Side-chain replacements in an antibody Fv against a DUF6894 protein

The target is a DUF6894 domain-containing protein from Methylobacterium: MPRYYLDLHDEQSTTRDTVGIECADGDAVGVMANRLLAEVAAHEPIIAGQKTLLASVRDEAGHVVYASTLNLTGTRVQIPAKVPPTQVILQVA

The starting Fv has heavy and light variable domains, each numbered sequentially: VH: QVQLVQSGAEVKKPGASVKVSCKAFGYKFYRYQIHWVRQAPGQGLEWVGWIRPVLGITNYAQKFQGRVTMTRDTSISTAYMELSRLRSDDTAVYYCARSENDTELGGIWGQGTMVTVSS VL: DIQMTQSPSSVSASVGDRVTIACRASESISNDLNWYQQRPGKAPQLLIYAASTLQSGVPSRFSGSGSGTDFTLTINSLQPEDFATYYCQQEKTTTLTFGGGTKLEIK

Predicted structure:
Amino acid sequence: MPRYYLDLHDEQSTTRDTVGIECADGDAVGVMANRLLAEVAAHEPIIAGQKTLLASVRDEAGHVVYASTLNLTGTRVQIPAKVPPTQVILQVA
Amino acid sequence: QVQLVQSGAEVKKPGASVKVSCKAFGYKFYRYQIHWVRQAPGQGLEWVGWIRPVLGITNYAQKFQGRVTMTRDTSISTAYMELSRLRSDDTAVYYCARSENDTELGGIWGQGTMVTVSS
Amino acid sequence: DIQMTQSPSSVSASVGDRVTIACRASESISNDLNWYQQRPGKAPQLLIYAASTLQSGVPSRFSGSGSGTDFTLTINSLQPEDFATYYCQQEKTTTLTFGGGTKLEIK
Repeated sequence: MPRYYLDLHDEQSTTRDTVGIECADGDAVGVMANRLLAEVAAHEPIIAGQKTLLASVRDEAGHVVYASTLNLTGTRVQIPAKVPPTQVILQVA
Repeated sequence: QVQLVQSGAEVKKPGASVKVSCKAFGYKFYRYQIHWVRQAPGQGLEWVGWIRPVLGITNYAQKFQGRVTMTRDTSISTAYMELSRLRSDDTAVYYCARSENDTELGGIWGQGTMVTVSS
Repeated sequence: DIQMTQSPSSVSASVGDRVTIACRASESISNDLNWYQQRPGKAPQLLIYAASTLQSGVPSRFSGSGSGTDFTLTINSLQPEDFATYYCQQEKTTTLTFGGGTKLEIK
């Protein structure tokens, strides 16, 4: 089976894959790259802000043959206390 | 600090099993592979296998196929190696080691766990 | 599995000497070869990866060369702290193997 190397990048760092994964073809390794991103995101959660993860797949010759990006954005939503409808006062200077 | 801390020494009888733990500190555990390497007293280094905490993928040296199981618990950043049907020639120091960006087997090693198999 | 053969199994040398240690693979491993130093009672430490690239913090008196099946580790101007056992290790395949080791002893 062909051997591929799945490097992981974020804004702070790169983790190079020196071991590799044996996969039948480029489509199979693409699925593995997507699964890798999903699992890393699950173990590195955020509550608010943005997280971008990139997987790049190298073949045995060192060429990048596939790339996948996962973007996660989280936002806190605050629900204000009830405000009676008749108490809204508009002030103009 | 990045470090790997292993469980304490074990004394076992032939035929038993042993499970050694390797707890990771100071880095994102599931991003790096963990290798297990053993060294019998006065002997050289012998690779036992590796585990990728991401996806739980393992690969074992042929000599240990069928007797070794490597697992992990990502919630406590810990890798495990279990060796069954122990023999006296399994007496060794067992090391865990983490991969680096530039090598499969890097410069981050646990302190070692002595496993003694004797009657 | 790829077999790794180191020679010599031991060598005696003096501080200031130049020492070379050989490692041979049973089949081509390109440059996927690492060298480790192990001092008595300590875990191994990575010296060289990719056959010739020094790991961070390793003194420049250490050098590695070779590709394919034949590799050497050279230590120029031995220091007292260099007396240890040295191992080569291939990572061409997903099943890693070590050489038998070379013990470097003070003469």

All complexes described here are computed models, and every binding outcome is a prediction rather than a measurement.

Round 1. The heavy N101D variant seemingly has a higher predicted affinity than the starting design, and it becomes the parent. Both side chains rest against target R16 and hydrogen-bond to its backbone, although aspartate gives up a bond to target T14. A backbone bond to target T18 also shifts from heavy E104 to heavy E100. The gain may reflect a negative charge placed beside an arginine.

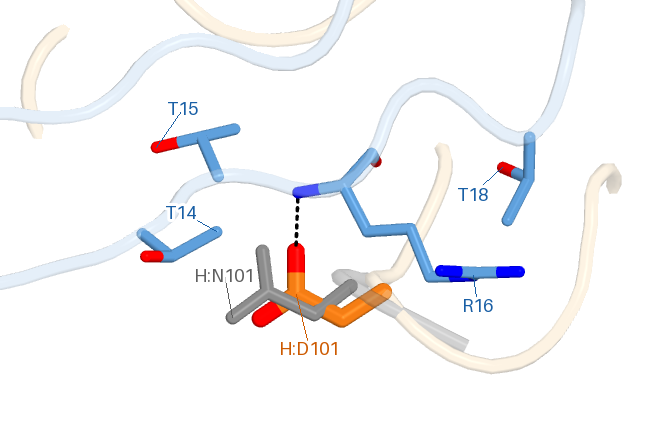
Heavy N101D, with the old side chain in gray, the new one in orange, and target T14, T15, R16 and T18 in blue. These views use one predicted model apiece and draw its polar contacts as dashes; the text goes by what most predictions agree on, which may be fewer bonds.

Round 2. The expectation is that heavy E104A strengthens binding, and the replacement is carried forward. Alanine touches target T18 and V19 just as glutamate does, so it plausibly keeps the useful contact without the cost of holding a carboxylate against a nonpolar valine.

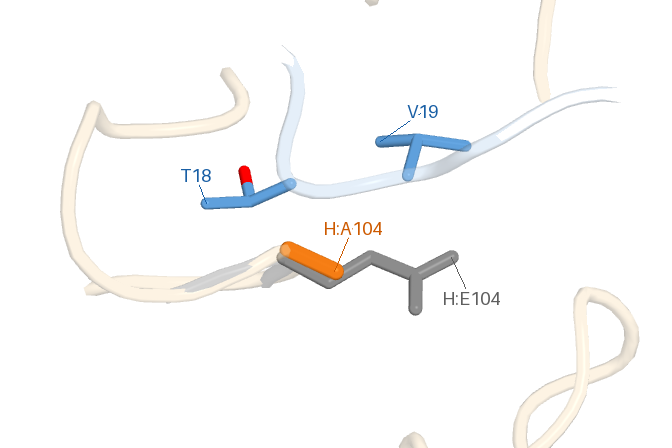
Heavy E104A beside target T18 and V19.

Round 3. In predicted binding, heavy Q33I with A104S makes the Fv inferior to the parent, which is retained. Isoleucine meets only target V19, as glutamine does, while serine loses touch with target T18. A new contact between heavy L55 and target M32 apparently does not compensate, and the loss cannot be assigned to either replacement alone.

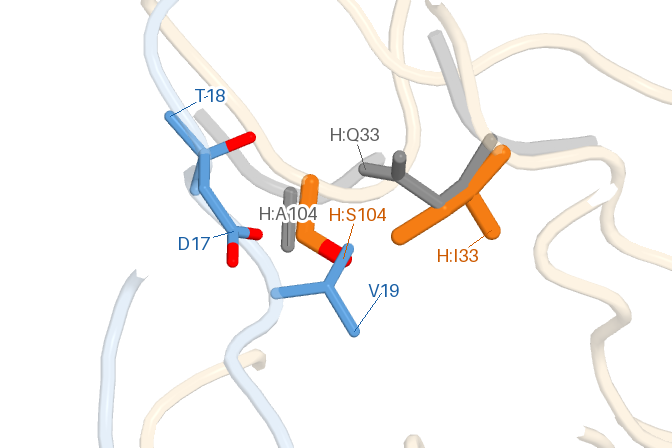
Heavy Q33I and A104S with target D17, T18 and V19.

Round 4. Under heavy I57T, E100T and T103D, interaction with the target is predicted to be strongly disfavoured, and the variant is dropped. In the parent, heavy I57 lies against target I21 and M32, and heavy E100 and T103 make backbone hydrogen bonds to target T18. The variant cannot be placed reliably on the target, so which contacts fail is unknown.

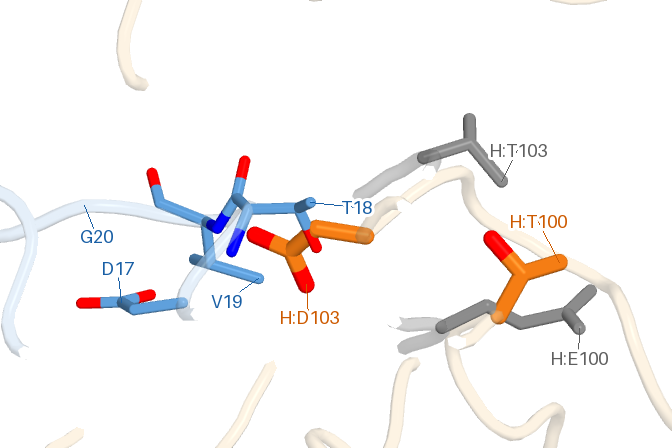
Heavy E100T and T103D, laid onto the parent's pose, with target D17, T18, V19 and G20.

Round 5. The heavy V54K variant's computed affinity appears lower than the parent's, so valine stays. Valine contacts target L36 and E39 on the helix, whereas lysine keeps only L36 and forms no salt bridge with E39. A long, charged side chain probably fits poorly against this partly hydrophobic surface.

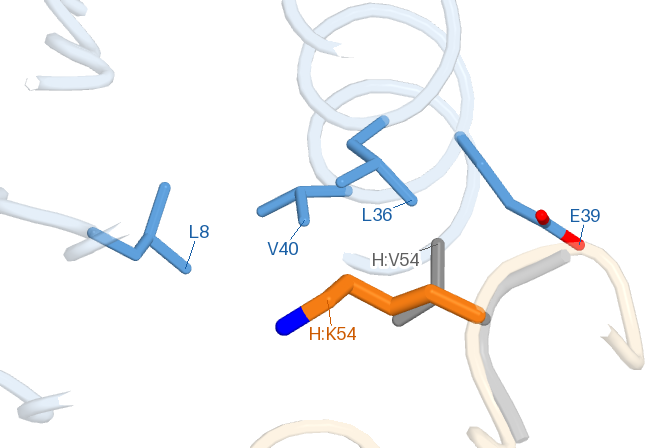
Heavy V54K with target L8, L36, E39 and V40.

Round 6. Heavy Y30D, W50Y and D101S together are expected to leave binding about unchanged, and none is kept. Heavy D30 hydrogen-bonds to target H43 but loses the tyrosine's contacts with target V40 and E44. The links from heavy K28 to target E44 and heavy T74 to target H43 also lose a salt bridge and a hydrogen bond, respectively. New hydrogen bonds from heavy Y50 to target G20 and heavy S101 to target R16 may offset these losses.

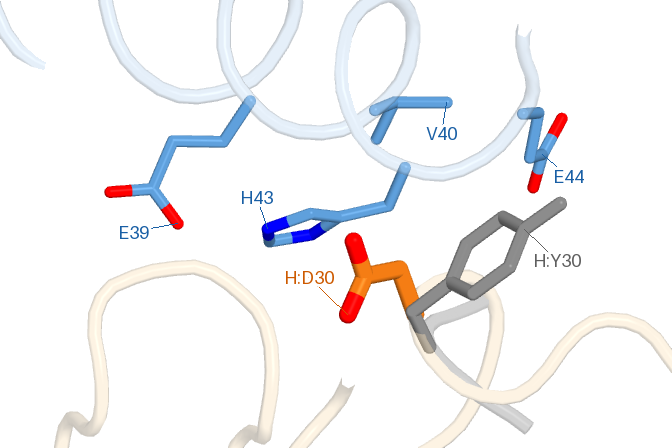
Heavy Y30D with target E39, V40, H43 and E44.

Round 7. In modelled binding, heavy L55V puts the Fv on par with the parent, and leucine remains. Valine preserves the contact with target R35, adds a backbone hydrogen bond to it and reaches target M32. These additions bring no evident advantage, suggesting that either aliphatic residue serves here.

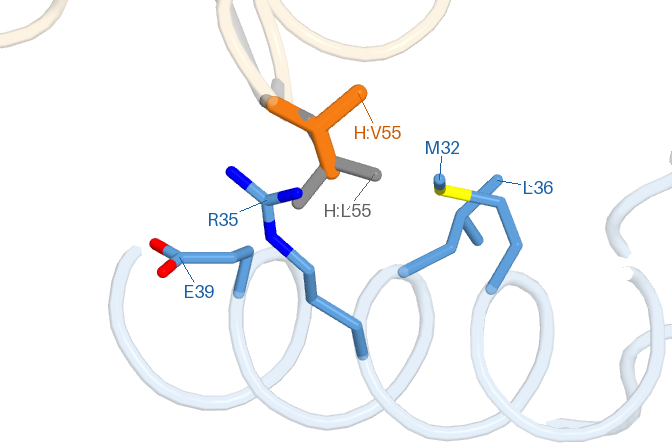
Heavy L55V beside target M32, R35, L36 and E39.

Round 8. With heavy Y30R, Q33L and V54W, binding is predicted to be greatly disfavoured, and the parent stands. The original residues contact target V40, H43 and E44 (heavy Y30), V19 (heavy Q33), and L36 and E39 (heavy V54). Tryptophan might crowd the helix, but no dependable model of the complex emerges to test this.

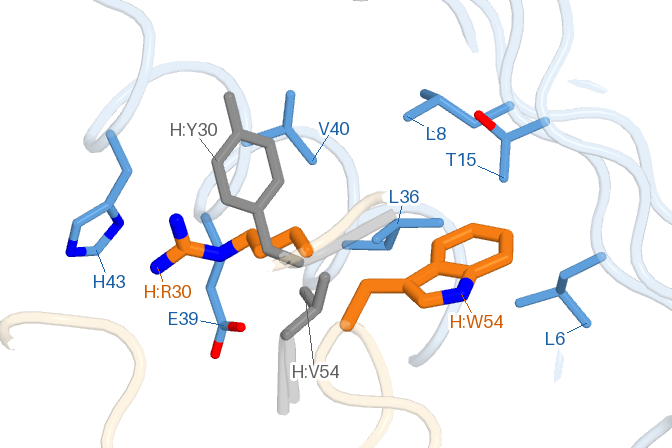
Heavy Y30R and V54W with target residues including L36, E39, V40 and H43.

Round 9. The variant carrying heavy Q33Y and V54A has a far higher predicted affinity and becomes the parent. Where glutamine touches only target V19, tyrosine spans target D17, V19 and I21 and hydrogen-bonds to D17. Alanine merely grazes the helix, while heavy R52 and L55 gain contacts with target L36 and M32, respectively. Heavy R52 also moves its hydrogen bond from the backbone of target G20 to that of L6, and heavy Y30 loses its bond to target E44. The ring may cover the loop better while the smaller residue lets its neighbours settle, but the two effects are not separated.

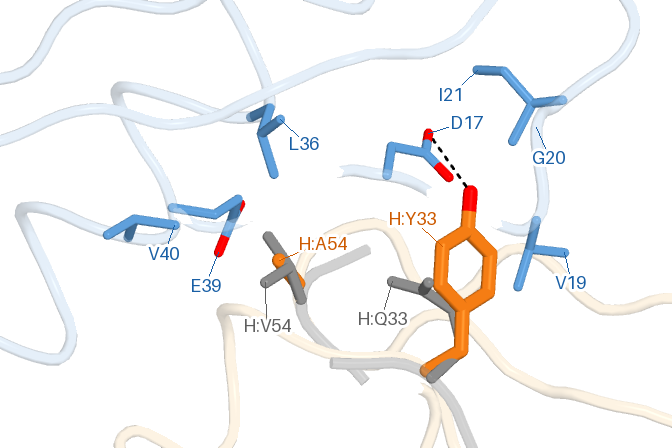
Heavy Q33Y and V54A with target D17, V19, I21, L36, E39 and V40.

Round 10. The prediction is that heavy K28R leaves binding much as it is, so lysine is retained. Arginine stays against target E44, sheds the proximity to like-charged target K51, and adds a salt bridge to target D10 and a hydrogen bond to target S13. Such polar contacts may only repay the cost of displacing water.

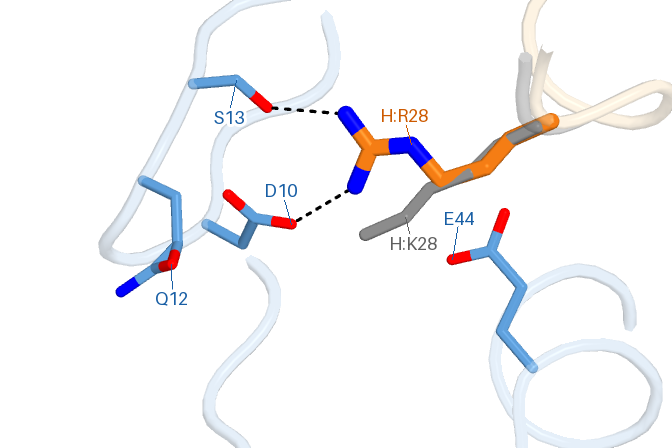
Heavy K28R with target D10, Q12, S13 and E44.

Round 11. Heavy R52F presumably makes the Fv the parent's equal in computed binding, and the parent is unchanged. Phenylalanine forfeits the salt bridge to target D17 and the hydrogen bond to target L6 but still leans on target L36. Nonpolar contact thus seems sufficient at this position.

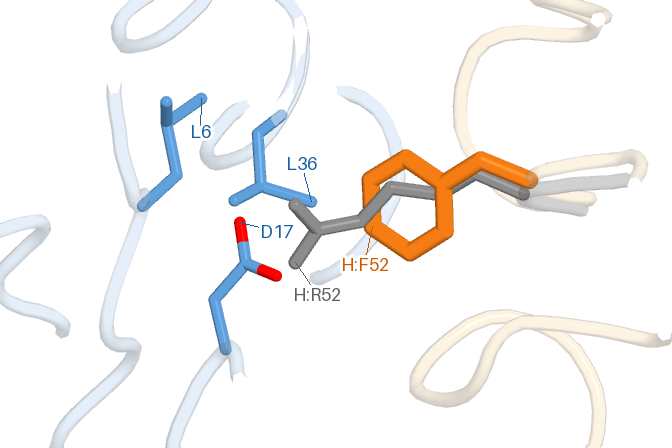
Heavy R52F with target L6, D17 and L36.

Round 12. Under light T94Q, interaction with the target is expected to be essentially unaffected, and threonine stays. Glutamine exchanges a contact with target R3 for one with target E22, apparently an even trade.

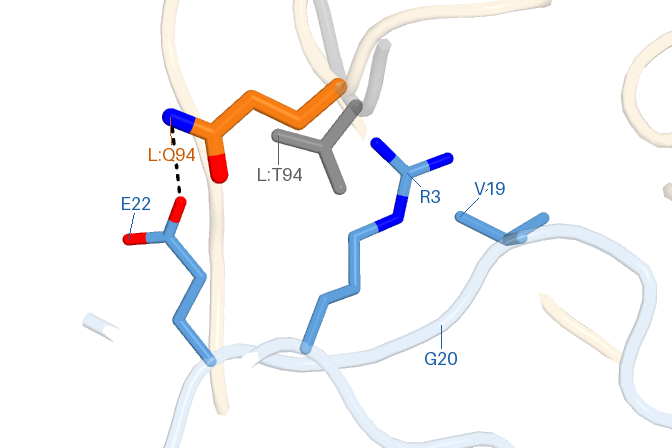
Light T94Q with target R3, V19, G20 and E22.

Round 13. With heavy Y30S, Y33N and A104L, modelled affinity is far lower than the parent's, and all three are discarded. Serine only brushes target H43, and asparagine loses target D17 and I21 and scarcely reaches V19. Leucine keeps alanine's contacts with target T18 and V19, but heavy E100 loses its backbone bond to T18. The removal of two aromatic rings is a plausible cause, though not an isolated one.

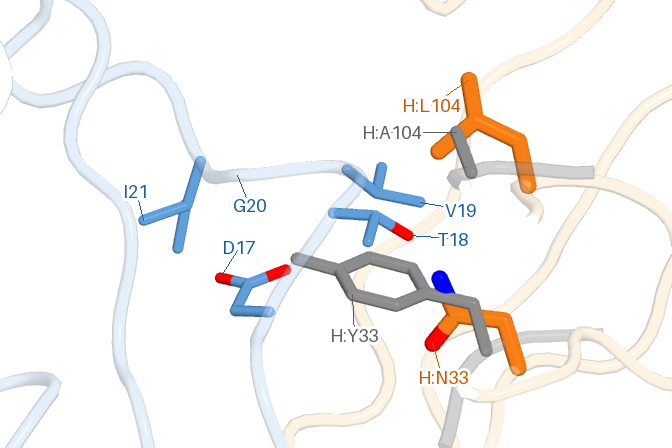
Heavy Y33N and A104L beside target D17 through I21.

Round 14. Heavy Y30I, R52F and E100D are together expected to strengthen binding, giving a new parent. Isoleucine contacts target E39, V40 and H43, where tyrosine by now touches only H43. Phenylalanine again keeps target L36 without arginine's polar bonds, and aspartate preserves the backbone bond to target T18. Since heavy R52F alone is neutral, broader contact with the helix is an attractive explanation, although heavy E100D or the combination may contribute.

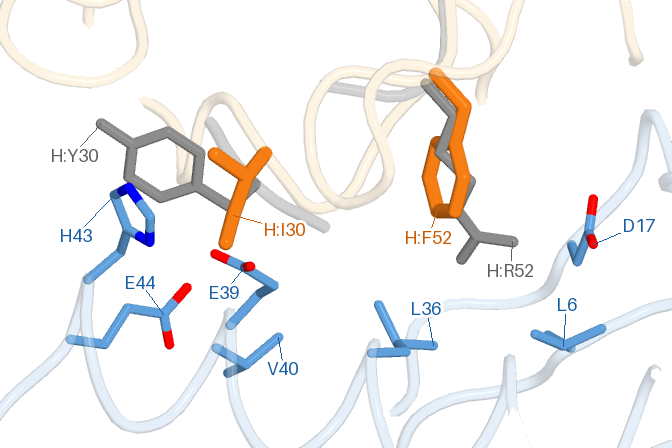
Heavy Y30I and R52F with target D17, L36, E39, V40 and H43.

Round 15. In predicted binding, heavy A54R with D101H makes the Fv markedly inferior to the parent, and neither is adopted. Arginine presses on target L36, which alanine only skims, and heavy F52 loses its own contact there. Histidine hydrogen-bonds to target T14 and R16 but no longer rests against R16. Crowding at the helix and loss of the negative charge could both be responsible.

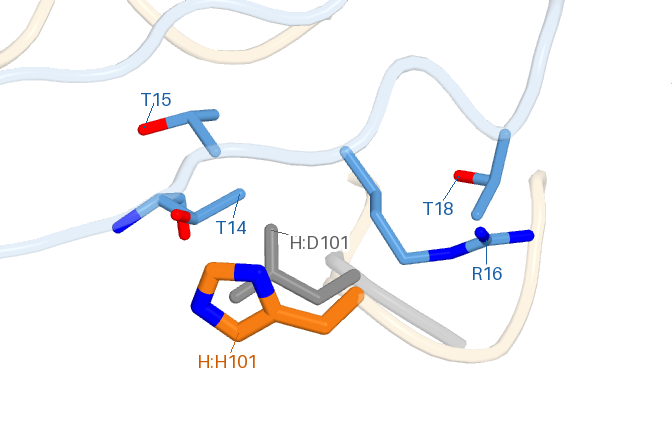
Heavy D101H with target T14, T15, R16 and T18.

Round 16. Under heavy Y33Q, S99D and D100T, the computed interaction is strongly disfavoured, so the parent is kept. Glutamine retains target V19 but loses the tyrosine's contacts with target D17 and I21. Heavy D99 sets a carboxylate against target V19, which serine hardly touches, while heavy T100 keeps the backbone bond to target T18. The missing ring and the new charge are both plausible causes.

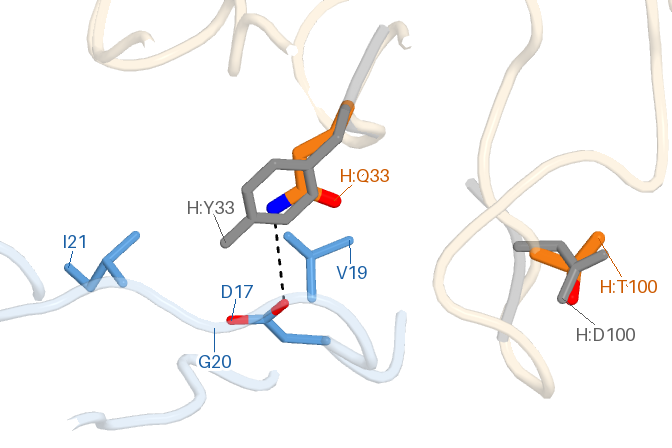
Heavy Y33Q and D100T with target D17, V19, G20 and I21.

The best design overall is that of round 14, predicted to bind far better than the start. It carries heavy Y30I, Q33Y, R52F, V54A, E100D, N101D and E104A: VH: QVQLVQSGAEVKKPGASVKVSCKAFGYKFIRYYIHWVRQAPGQGLEWVGWIFPALGITNYAQKFQGRVTMTRDTSISTAYMELSRLRSDDTAVYYCARSDDDTALGGIWGQGTMVTVSS VL: DIQMTQSPSSVSASVGDRVTIACRASESISNDLNWYQQRPGKAPQLLIYAASTLQSGVPSRFSGSGSGTDFTLTINSLQPEDFATYYCQQEKTTTLTFGGGTKLEIK

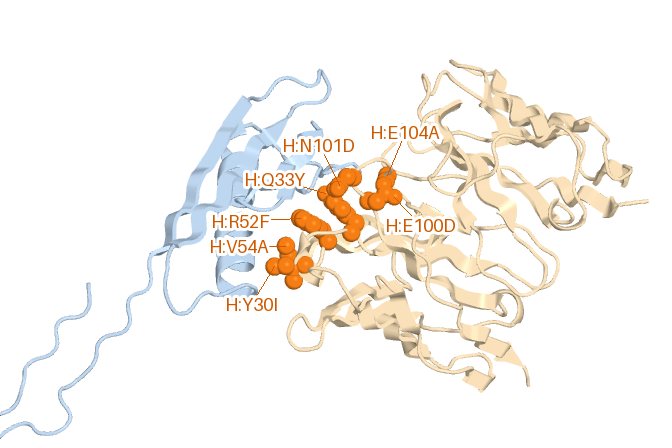
The whole final complex, with the target in pale blue, the Fv in pale orange and side chains that differ from the start as orange spheres.

The predictions favour a heavy chain that covers both the target loop from R16 to I21 and the helix from M32 to H43. On the loop side, they favour tyrosine at heavy 33, aspartate at heavy 101 beside target R16, and a small nonpolar residue at heavy 104 against target V19, with the backbones of heavy 100 and 103 bonded to target T18. On the helix side, they favour isoleucine at heavy 30, a small residue at heavy 54, leucine or valine at heavy 55, and phenylalanine or arginine at heavy 52 to reach target L36. Salt bridges from heavy K28 and R31 to target E44, and from heavy R31 to target D10, flank this core, while the light chain makes limited contact at target R3 and E22.

The predictions disfavour long or bulky side chains at heavy 54, loss of the ring at heavy 33, and threonine at heavy 100 accompanied by a new aspartate at heavy 99 or 103. Apart from the lysine result at heavy 54, these cautions rest on combined replacements, as do the preferences at heavy 30, 33 and 54, and they are correspondingly less certain.